Side-chain swaps in a minibinder against a fungal glutathione S-transferase

The target was mitochondrial glutathione S-transferase 3 from Fungi incertae sedis.

Target sequence: MVALLVPSEYGYVLGTATASALYLFSLAVKVGKARREANIPYPYVYAEKSEAEKDPKKNIFNCVQRVHQNSVEMFPIFQTLLLVGGLKYPEISSLSAGVFLLGRMVYASGYSTGDPSKRNRGAFSYLGLIGLLGTSSATIYSLLKN

Starting binder: DLEKEYEELIEEIHSLNVDLFFKVLKSKGSEEAKKSAIILQIIQIYLAVAYPYEEPSEETIKVLKKIIKILKKLLN

The predicted pose of the binder on its target:
């Protein structure tokens, strides 16, 4: 019965979810590169503020690290809404996820310049998240009604 | 030196995961590759989250090399 409720277009949802995990992985790779360029030893997660103010590479490392940390914080929410919303609305959910991811890429690109205010260029990612909240809510309502 | 090798192995794993994703997406992967993709996705999510914070060790390097061997088998 459950298999009959999953449309064949759910492949777009799974492909998008997997692509987003690969994107998160790419952000982790960027942290590793920025750490080496800034000479930040383990176990320190961030360079100290006084050092980052004097060294552009340490400032950029802090920004790149913050991008990764923020993305880890957001992705479980995003993945859950995508996988749920896609049960009934796979194409709209995948498009909304695309908008979210595009905005996250712009957020990451802006922040990684070393100027945190440039992250706001990617604020449109929230439109994608709102779309996913809508499709997830509609999916849950439909399943509870039936 | 461990840090450099760690970074290089992580970059290679990411590249191989991208290649595997497109191979499976285009339906050119073996049934073995398709069945294994879920297991390897869990491993790559762990690395995506943990890698920036974990100091490398010789044991970690050995594990990453094993992961690379598995990914290369799945691509061929």
């Amino acid at each position: 019965m459950v298999a009959l409720l999953v449309p064949s277009e759910y492949g777009y949802v799974l492909g998008t979810a997997t692509a987003s995990a690969l994107y998160l992985f790419s952000l982790a790779v960027k942290v590793g590169k920025a750490r080496r360029e800034a000479n930040i030893p383990y176990p320190y997660v961030y360079a100290e503020k006084s050092e980052a103010e004097k060294d552009p590479k340490k400032n950029i490392f802090n920004c790149v690290q913050r991008v990764h940390q923020n993305s880890v914080e957001m992705f479980p929410i995003f993945q859950t809404l995508l996988l749920v919303g896609g049960l009934k609305y796979p194409e709209i959910s995948s498009l909304s996820a695309g908008v979210f991811l595009l905005g996250r890429m712009v957020y990451a690109s802006g922040y990684s310049t070393g100027d945190p205010s440039k992250r706001n260029r990617g604020a449109f990612s929230y439109l994608g998240l709102i779309g996913l909240l809508g499709t997830s809510s509609a999916t849950i309502y439909s399943l509870l009604k039936n | 030196d461990l840090e450099k090798e760690y970074e290089e192995l992580i970059e290679e794993i990411h590249s191989l995961n991208v290649d595997l994703f497109f191979k499976v997406l285009k339906s050119k992967g073996s049934e073995e590759a398709k069945k294994s993709a879920i297991i390897l996705q869990i491993i790559q999510i762990y690395l995506a989250v943990a890698y920036p914070y974990e100091e490398p060790s010789e044991e970690t390097i050995k594990v990453l090399k094993k992961i690379i061997k598995i990914l290369k088998k799945l691509l061929n």

Every structure and outcome here was computed, and nothing was measured.

The first variant combined p.Glu7Asp and p.His14Phe in the binder's first helix. Glu7 had touched target Lys33 and formed a salt bridge with Arg36, while His14 lay against target Phe25, Ser26 and Val29 and hydrogen-bonded to the Leu22 backbone. The modelled interaction got much stronger, and this became the baseline. Asp7 kept the salt bridge, and Phe14 traded the hydrogen bond for packing on Leu22. A nonpolar ring probably suited this greasy patch, although neither swap was tried alone.

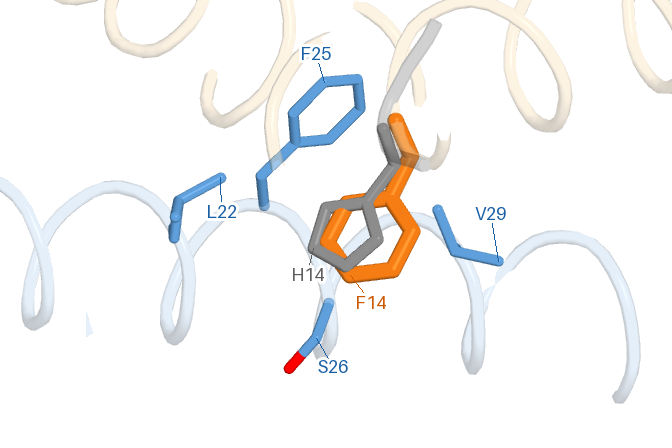
The p.His14Phe swap beside target Leu22, Phe25, Ser26 and Val29, with the old side chain gray, the new one orange and target residues blue. Only one of the repeated predictions is pictured each time, with dashes for its possible hydrogen bonds; the text counts only contacts that most of the models share.

Next came p.Phe14Trp and p.Ala48Ile. Phe14 covered that patch, and Ala48, in the second helix, sat against target Leu24 and Phe25 with a backbone hydrogen bond to His68. The pair was predicted to impair binding severely, so the baseline stayed. No reliable complex emerged, leaving crowding by either larger side chain as a guess.

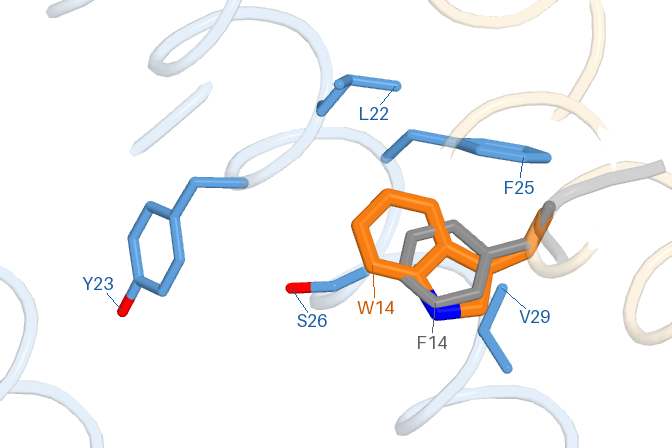
The p.Phe14Trp swap with target Leu22, Tyr23, Phe25, Ser26 and Val29.

The swaps p.Ile45Arg and p.Pro52Val followed. Ile45, in the second helix, had no consistent partner; Pro52, in the loop beyond, touched target Ala28, Val31 and His68 and made a backbone hydrogen bond to Arg35. By the model, this variant was more likely to bind, and both swaps were kept. Arg45 lay against target Ala21 and hydrogen-bonded to Gln79, while Val52 kept the packing without the hydrogen bond. Arginine's reach plausibly supplied the gain.

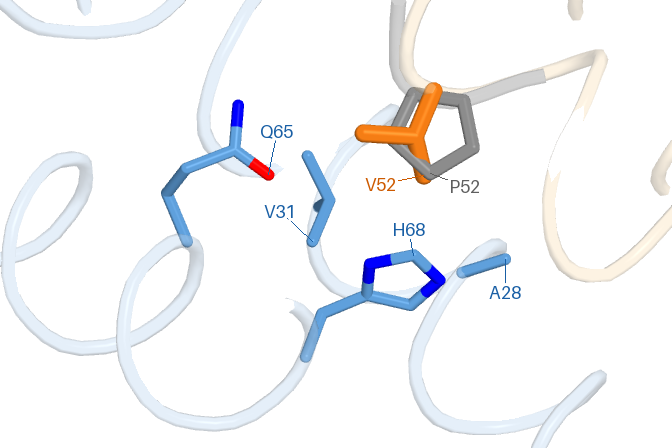
The p.Pro52Val swap with target Ala28, Val31, Gln65 and His68.

Another variant joined p.Asn17Gln to p.Leu47Ala. Asn17, in the first helix, only grazed target Leu22 and Phe25, and Leu47, in the second, rested on Phe25. The modelled interaction got much weaker, and the variant was dropped. Both new residues touched Phe25, but binder Phe14 and Val18 lost target Leu22, and Ala48 lost Leu24. The longer glutamine or the smaller alanine may have unsettled the packing.

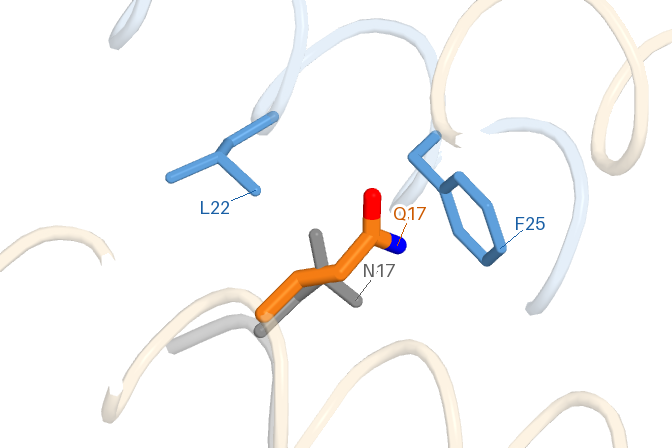
The p.Asn17Gln swap with target Leu22 and Phe25.

With p.Phe14Ile and p.Tyr53Arg, the changes fell on the ring over target Leu22, Phe25, Ser26 and Val29 and on a loop residue touching target Val45. This variant was far less likely to bind, by the model, and was discarded. It had no dependable placement on the target, so contacts could not show which lost ring mattered.

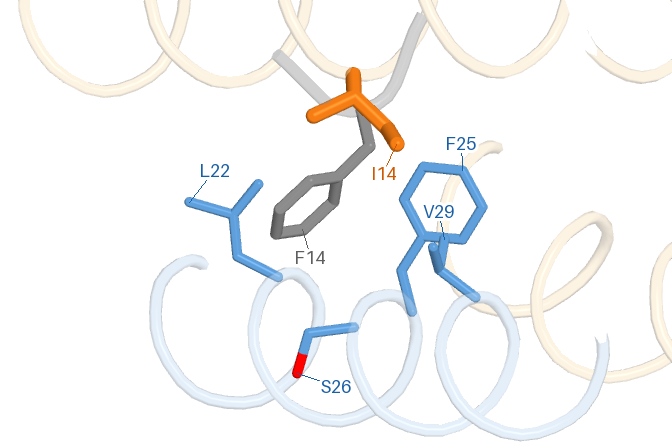
The p.Phe14Ile swap with target Leu22, Phe25, Ser26 and Val29.

Then p.Asn17Met was paired with p.Val49His. Asn17 skimmed target Leu22 and Phe25, and Val49, in the second helix, touched target Val72. Predicted binding suffered greatly, leaving the baseline in place. Met17 packed against Leu22 and Phe25, but His49 found no stable partner, and binder Phe14 and Val18 again lost Leu22. A long residue at 17 may have displaced its neighbors, and polar histidine may have suited Val72 poorly.

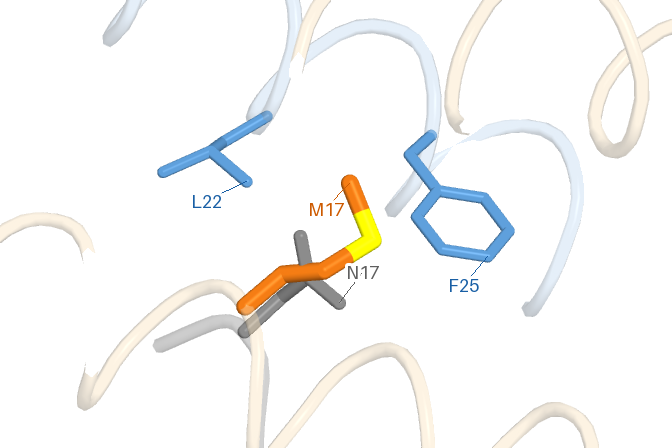
The p.Asn17Met swap with target Leu22 and Phe25.

The swaps p.Lys4Glu and p.Phe21Trp both lay in the first helix. Lys4 had no regular target contact, whereas Phe21 nestled against target Thr18, Ala19 and Leu22. The modelled interaction weakened sharply, and neither was kept. Glu4 remained unengaged, Trp21 missed Ala19, and binder Tyr51 lost a backbone hydrogen bond to target Tyr42. The larger ring possibly fitted less well.

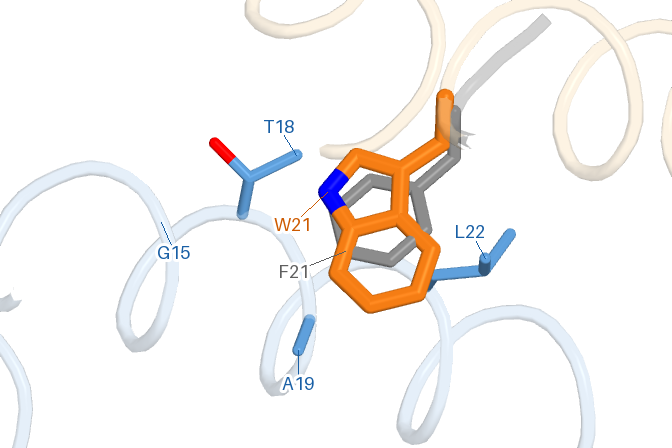
The p.Phe21Trp swap with target Gly15, Thr18, Ala19 and Leu22.

Next, p.Asp7Leu and p.Arg45Lys altered the salt bridge partner of target Arg36 and the residue touching target Ala21 and Gln79. They were predicted to impair binding heavily and were set aside. Leu7 packed against target Gly32 and Arg36, and binder Glu3 took over the salt bridge, but Lys45 held no lasting contact. Lysine kept the charge, so arginine's length and branched hydrogen-bonding tip may have mattered more.

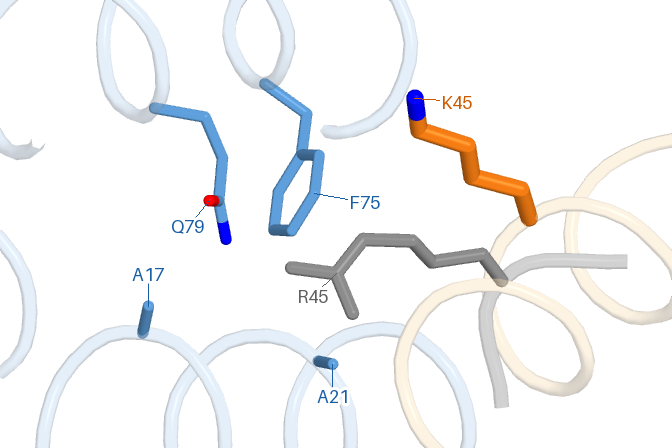
The p.Arg45Lys swap with target Ala17, Ala21, Phe75 and Gln79.

The swap p.Gln44Ser came alone, at a second-helix residue touching target Ala21 and Leu22. The modelled interaction got stronger, giving a new baseline. Ser44 touched Ala21 and Phe25. Binder Leu40, Arg45 and Tyr51 gained target Leu22, Phe75 and Val29, respectively, though Phe14 and Val18 lost Leu22. Removing a long polar side chain from this nonpolar surface probably let the helix settle better.

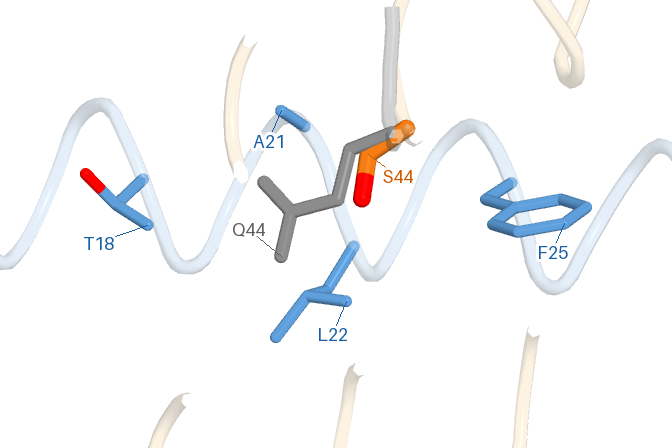
The p.Gln44Ser swap with target Thr18, Ala21, Leu22 and Phe25.

A triple variant carried p.Glu3Ser, p.Glu11Arg and p.Pro56Asp. Glu3 in the first helix and Pro56 in the loop both touched target Tyr42, while Glu11 now formed a salt bridge with target Arg36. By the model, binding became far less likely, and the baseline held. No trustworthy complex was predicted. Charge repulsion from Arg36 and lost packing on Tyr42 were both possible causes.

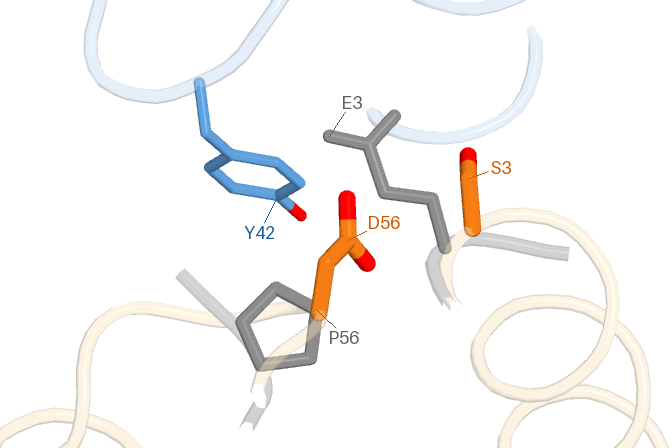
The p.Pro56Asp and p.Glu3Ser swaps near target Tyr42, with the variant overlaid on the baseline's pose.

Another combined p.Asn17Ala, p.Ser44Ile and p.Val52Pro. Asn17 brushed target Leu22 and Phe25, and Ser44 touched Ala21 and Phe25. Val52 touched target Ala28, Val31 and His68, by now with the backbone hydrogen bond to Arg35. The swaps were predicted to improve binding, and all were carried forward. Ala17 hardly met the target, Pro52 kept valine's contacts, and Ile44 added Leu22. Binder Arg45 also gained a hydrogen bond to the backbone of target Ala17. Isoleucine's nonpolar packing was a plausible contributor, but credit could not be divided.

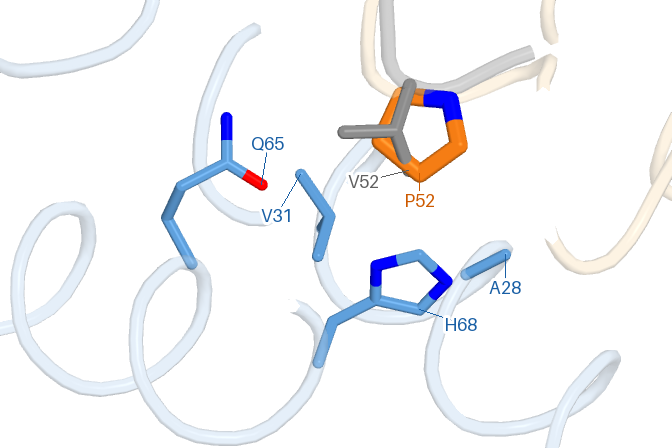
The p.Val52Pro swap with target Ala28, Val31, Gln65 and His68.

Then came p.Phe21Glu with p.Ala48Phe. Phe21 touched target Thr18, Ala19 and Leu22, and Ala48 sat against Leu24 and Phe25. The modelled interaction got far weaker, and the variant was abandoned. Phe48 additionally reached target Ala21, Val72 and Phe75, but Glu21 lost Ala19, binder Arg45 lost target Ala17 and Ala21, and Val49 lost Val72. The new ring may have crowded out its neighbors, and a charge beside Leu22 was probably costly.

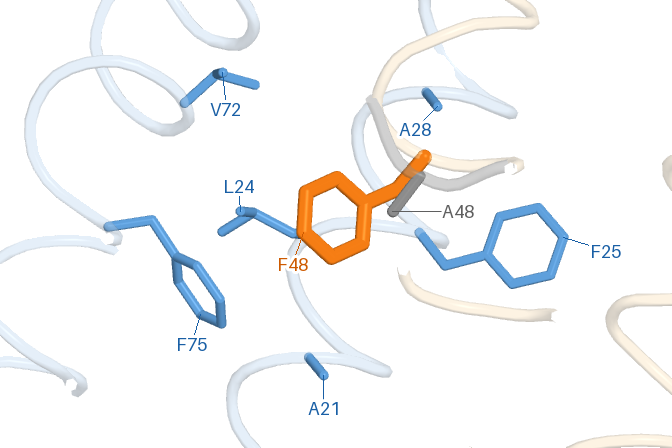
The p.Ala48Phe swap with target Ala21, Leu24, Phe25, Ala28, Val72 and Phe75.

The single swap p.Pro52Thr changed the loop residue lying against target Ala28, Val31 and His68. It was predicted to impair binding greatly and was not kept. Thr52 retained that packing but lost the backbone hydrogen bond to Arg35, and binder Tyr53 lost target Gln65 and His68. Since similarly shaped valine had been tolerated, threonine's hydroxyl may have been unwelcome in this largely nonpolar site.

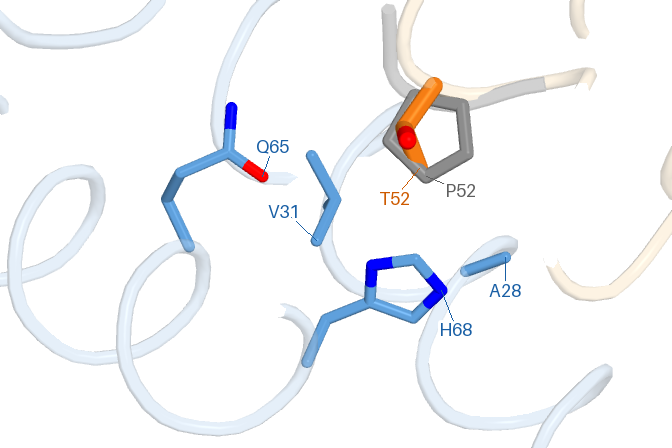
The p.Pro52Thr swap with target Ala28, Val31, Gln65 and His68.

Next were p.Glu3Gln and p.Phe21Leu, at residues touching target Tyr42 and target Thr18, Ala19 and Leu22, respectively. The modelled interaction got weaker, so the baseline remained. Gln3 still touched Tyr42, and binder Phe14 and Val18 regained Leu22, but Leu21 missed Ala19, as tryptophan and glutamate had. This suggested that phenylalanine fitted best, though each replacement came with another swap.

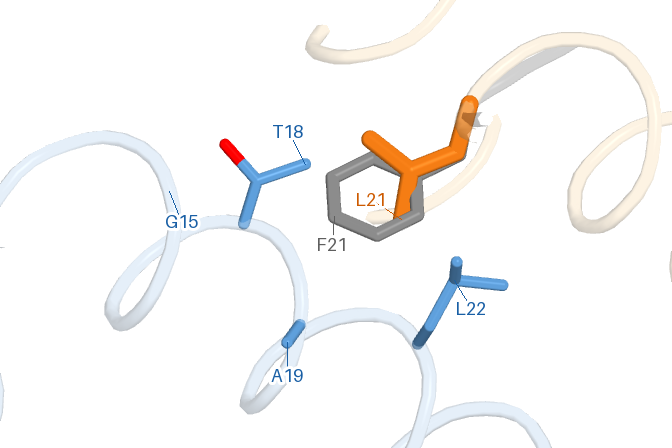
The p.Phe21Leu swap with target Gly15, Thr18, Ala19 and Leu22.

The swaps p.Glu11Ala, p.Phe14Ala and p.Leu40Phe came together. Glu11 paired with target Arg36, Phe14 covered Phe25, Ser26 and Val29, and Leu40, in the second helix, just brushed Thr18. This variant was much less likely to bind, by the model, and was dropped. Ala11 only grazed Val29, Ala14 kept just Phe25, and Phe40 found no consistent partner. Binder Asp1 gained a salt bridge to Arg36, which apparently could not offset the losses.

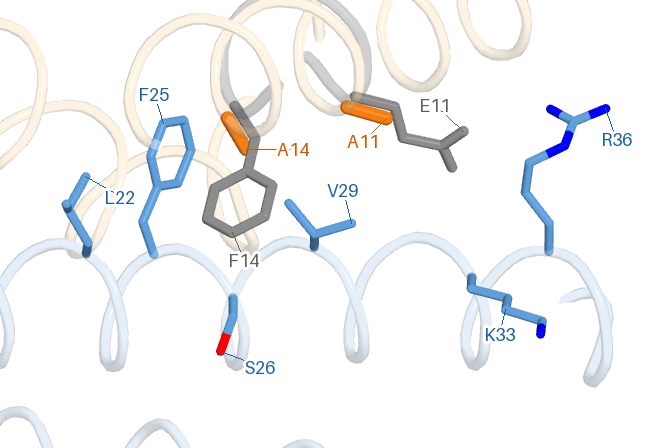
The p.Phe14Ala and p.Glu11Ala swaps with target Leu22, Phe25, Ser26, Val29, Lys33 and Arg36.

The swap p.Val18Leu lengthened a first-helix residue that scarcely reached target Leu22. Predicted binding was essentially unchanged, and valine stayed. Leu18 made equally faint contact, suggesting a position at the rim of the interface.

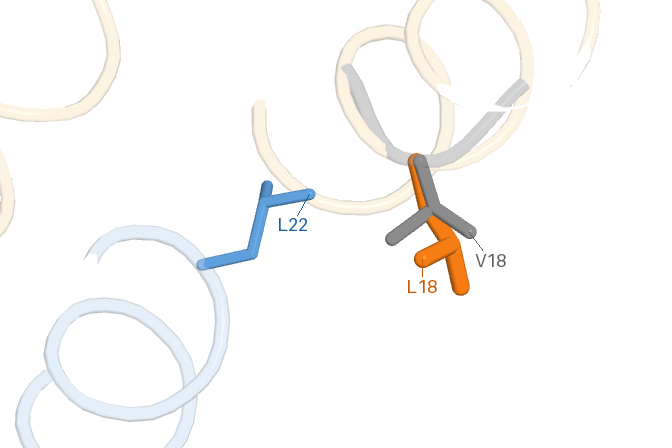
The p.Val18Leu swap with target Leu22.

The best design overall differed from the start by p.Glu7Asp, p.His14Phe, p.Asn17Ala, p.Gln44Ile and p.Ile45Arg. Its modelled interaction was much stronger than the starting binder's, with a confidently predicted interface.

Final binder: DLEKEYDELIEEIFSLAVDLFFKVLKSKGSEEAKKSAIILQIIIRYLAVAYPYEEPSEETIKVLKKIIKILKKLLN

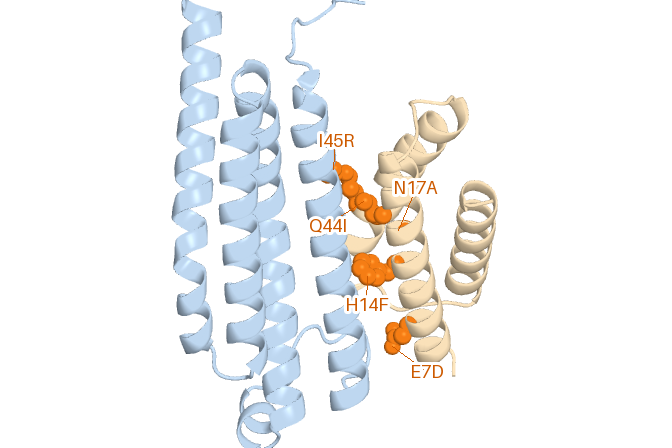
The whole final complex, with the target pale blue, the binder pale orange and side chains that differ from the start as orange spheres.

For this target, the predictions favored close nonpolar packing along the helix bearing Leu22, Phe25 and Val29. On the binder, that meant phenylalanine at 14 and 21, isoleucine at 44, and support from Ile10, Ile13 and Leu47, with small residues at 17 and 48. Binder Val49 covered target Val72, and proline or valine at 52 suited target Ala28 and Val31. Around this core, the predictions favored acidic residues at 7 and 11 facing target Arg36, and arginine at 45 reaching target Gln79.

They disfavored threonine at 52 and, less certainly because those swaps came in groups, replacing either phenylalanine, adding bulk at 17 or 48, putting histidine at 49 or lysine at 45, and removing the acids at 7 and 11.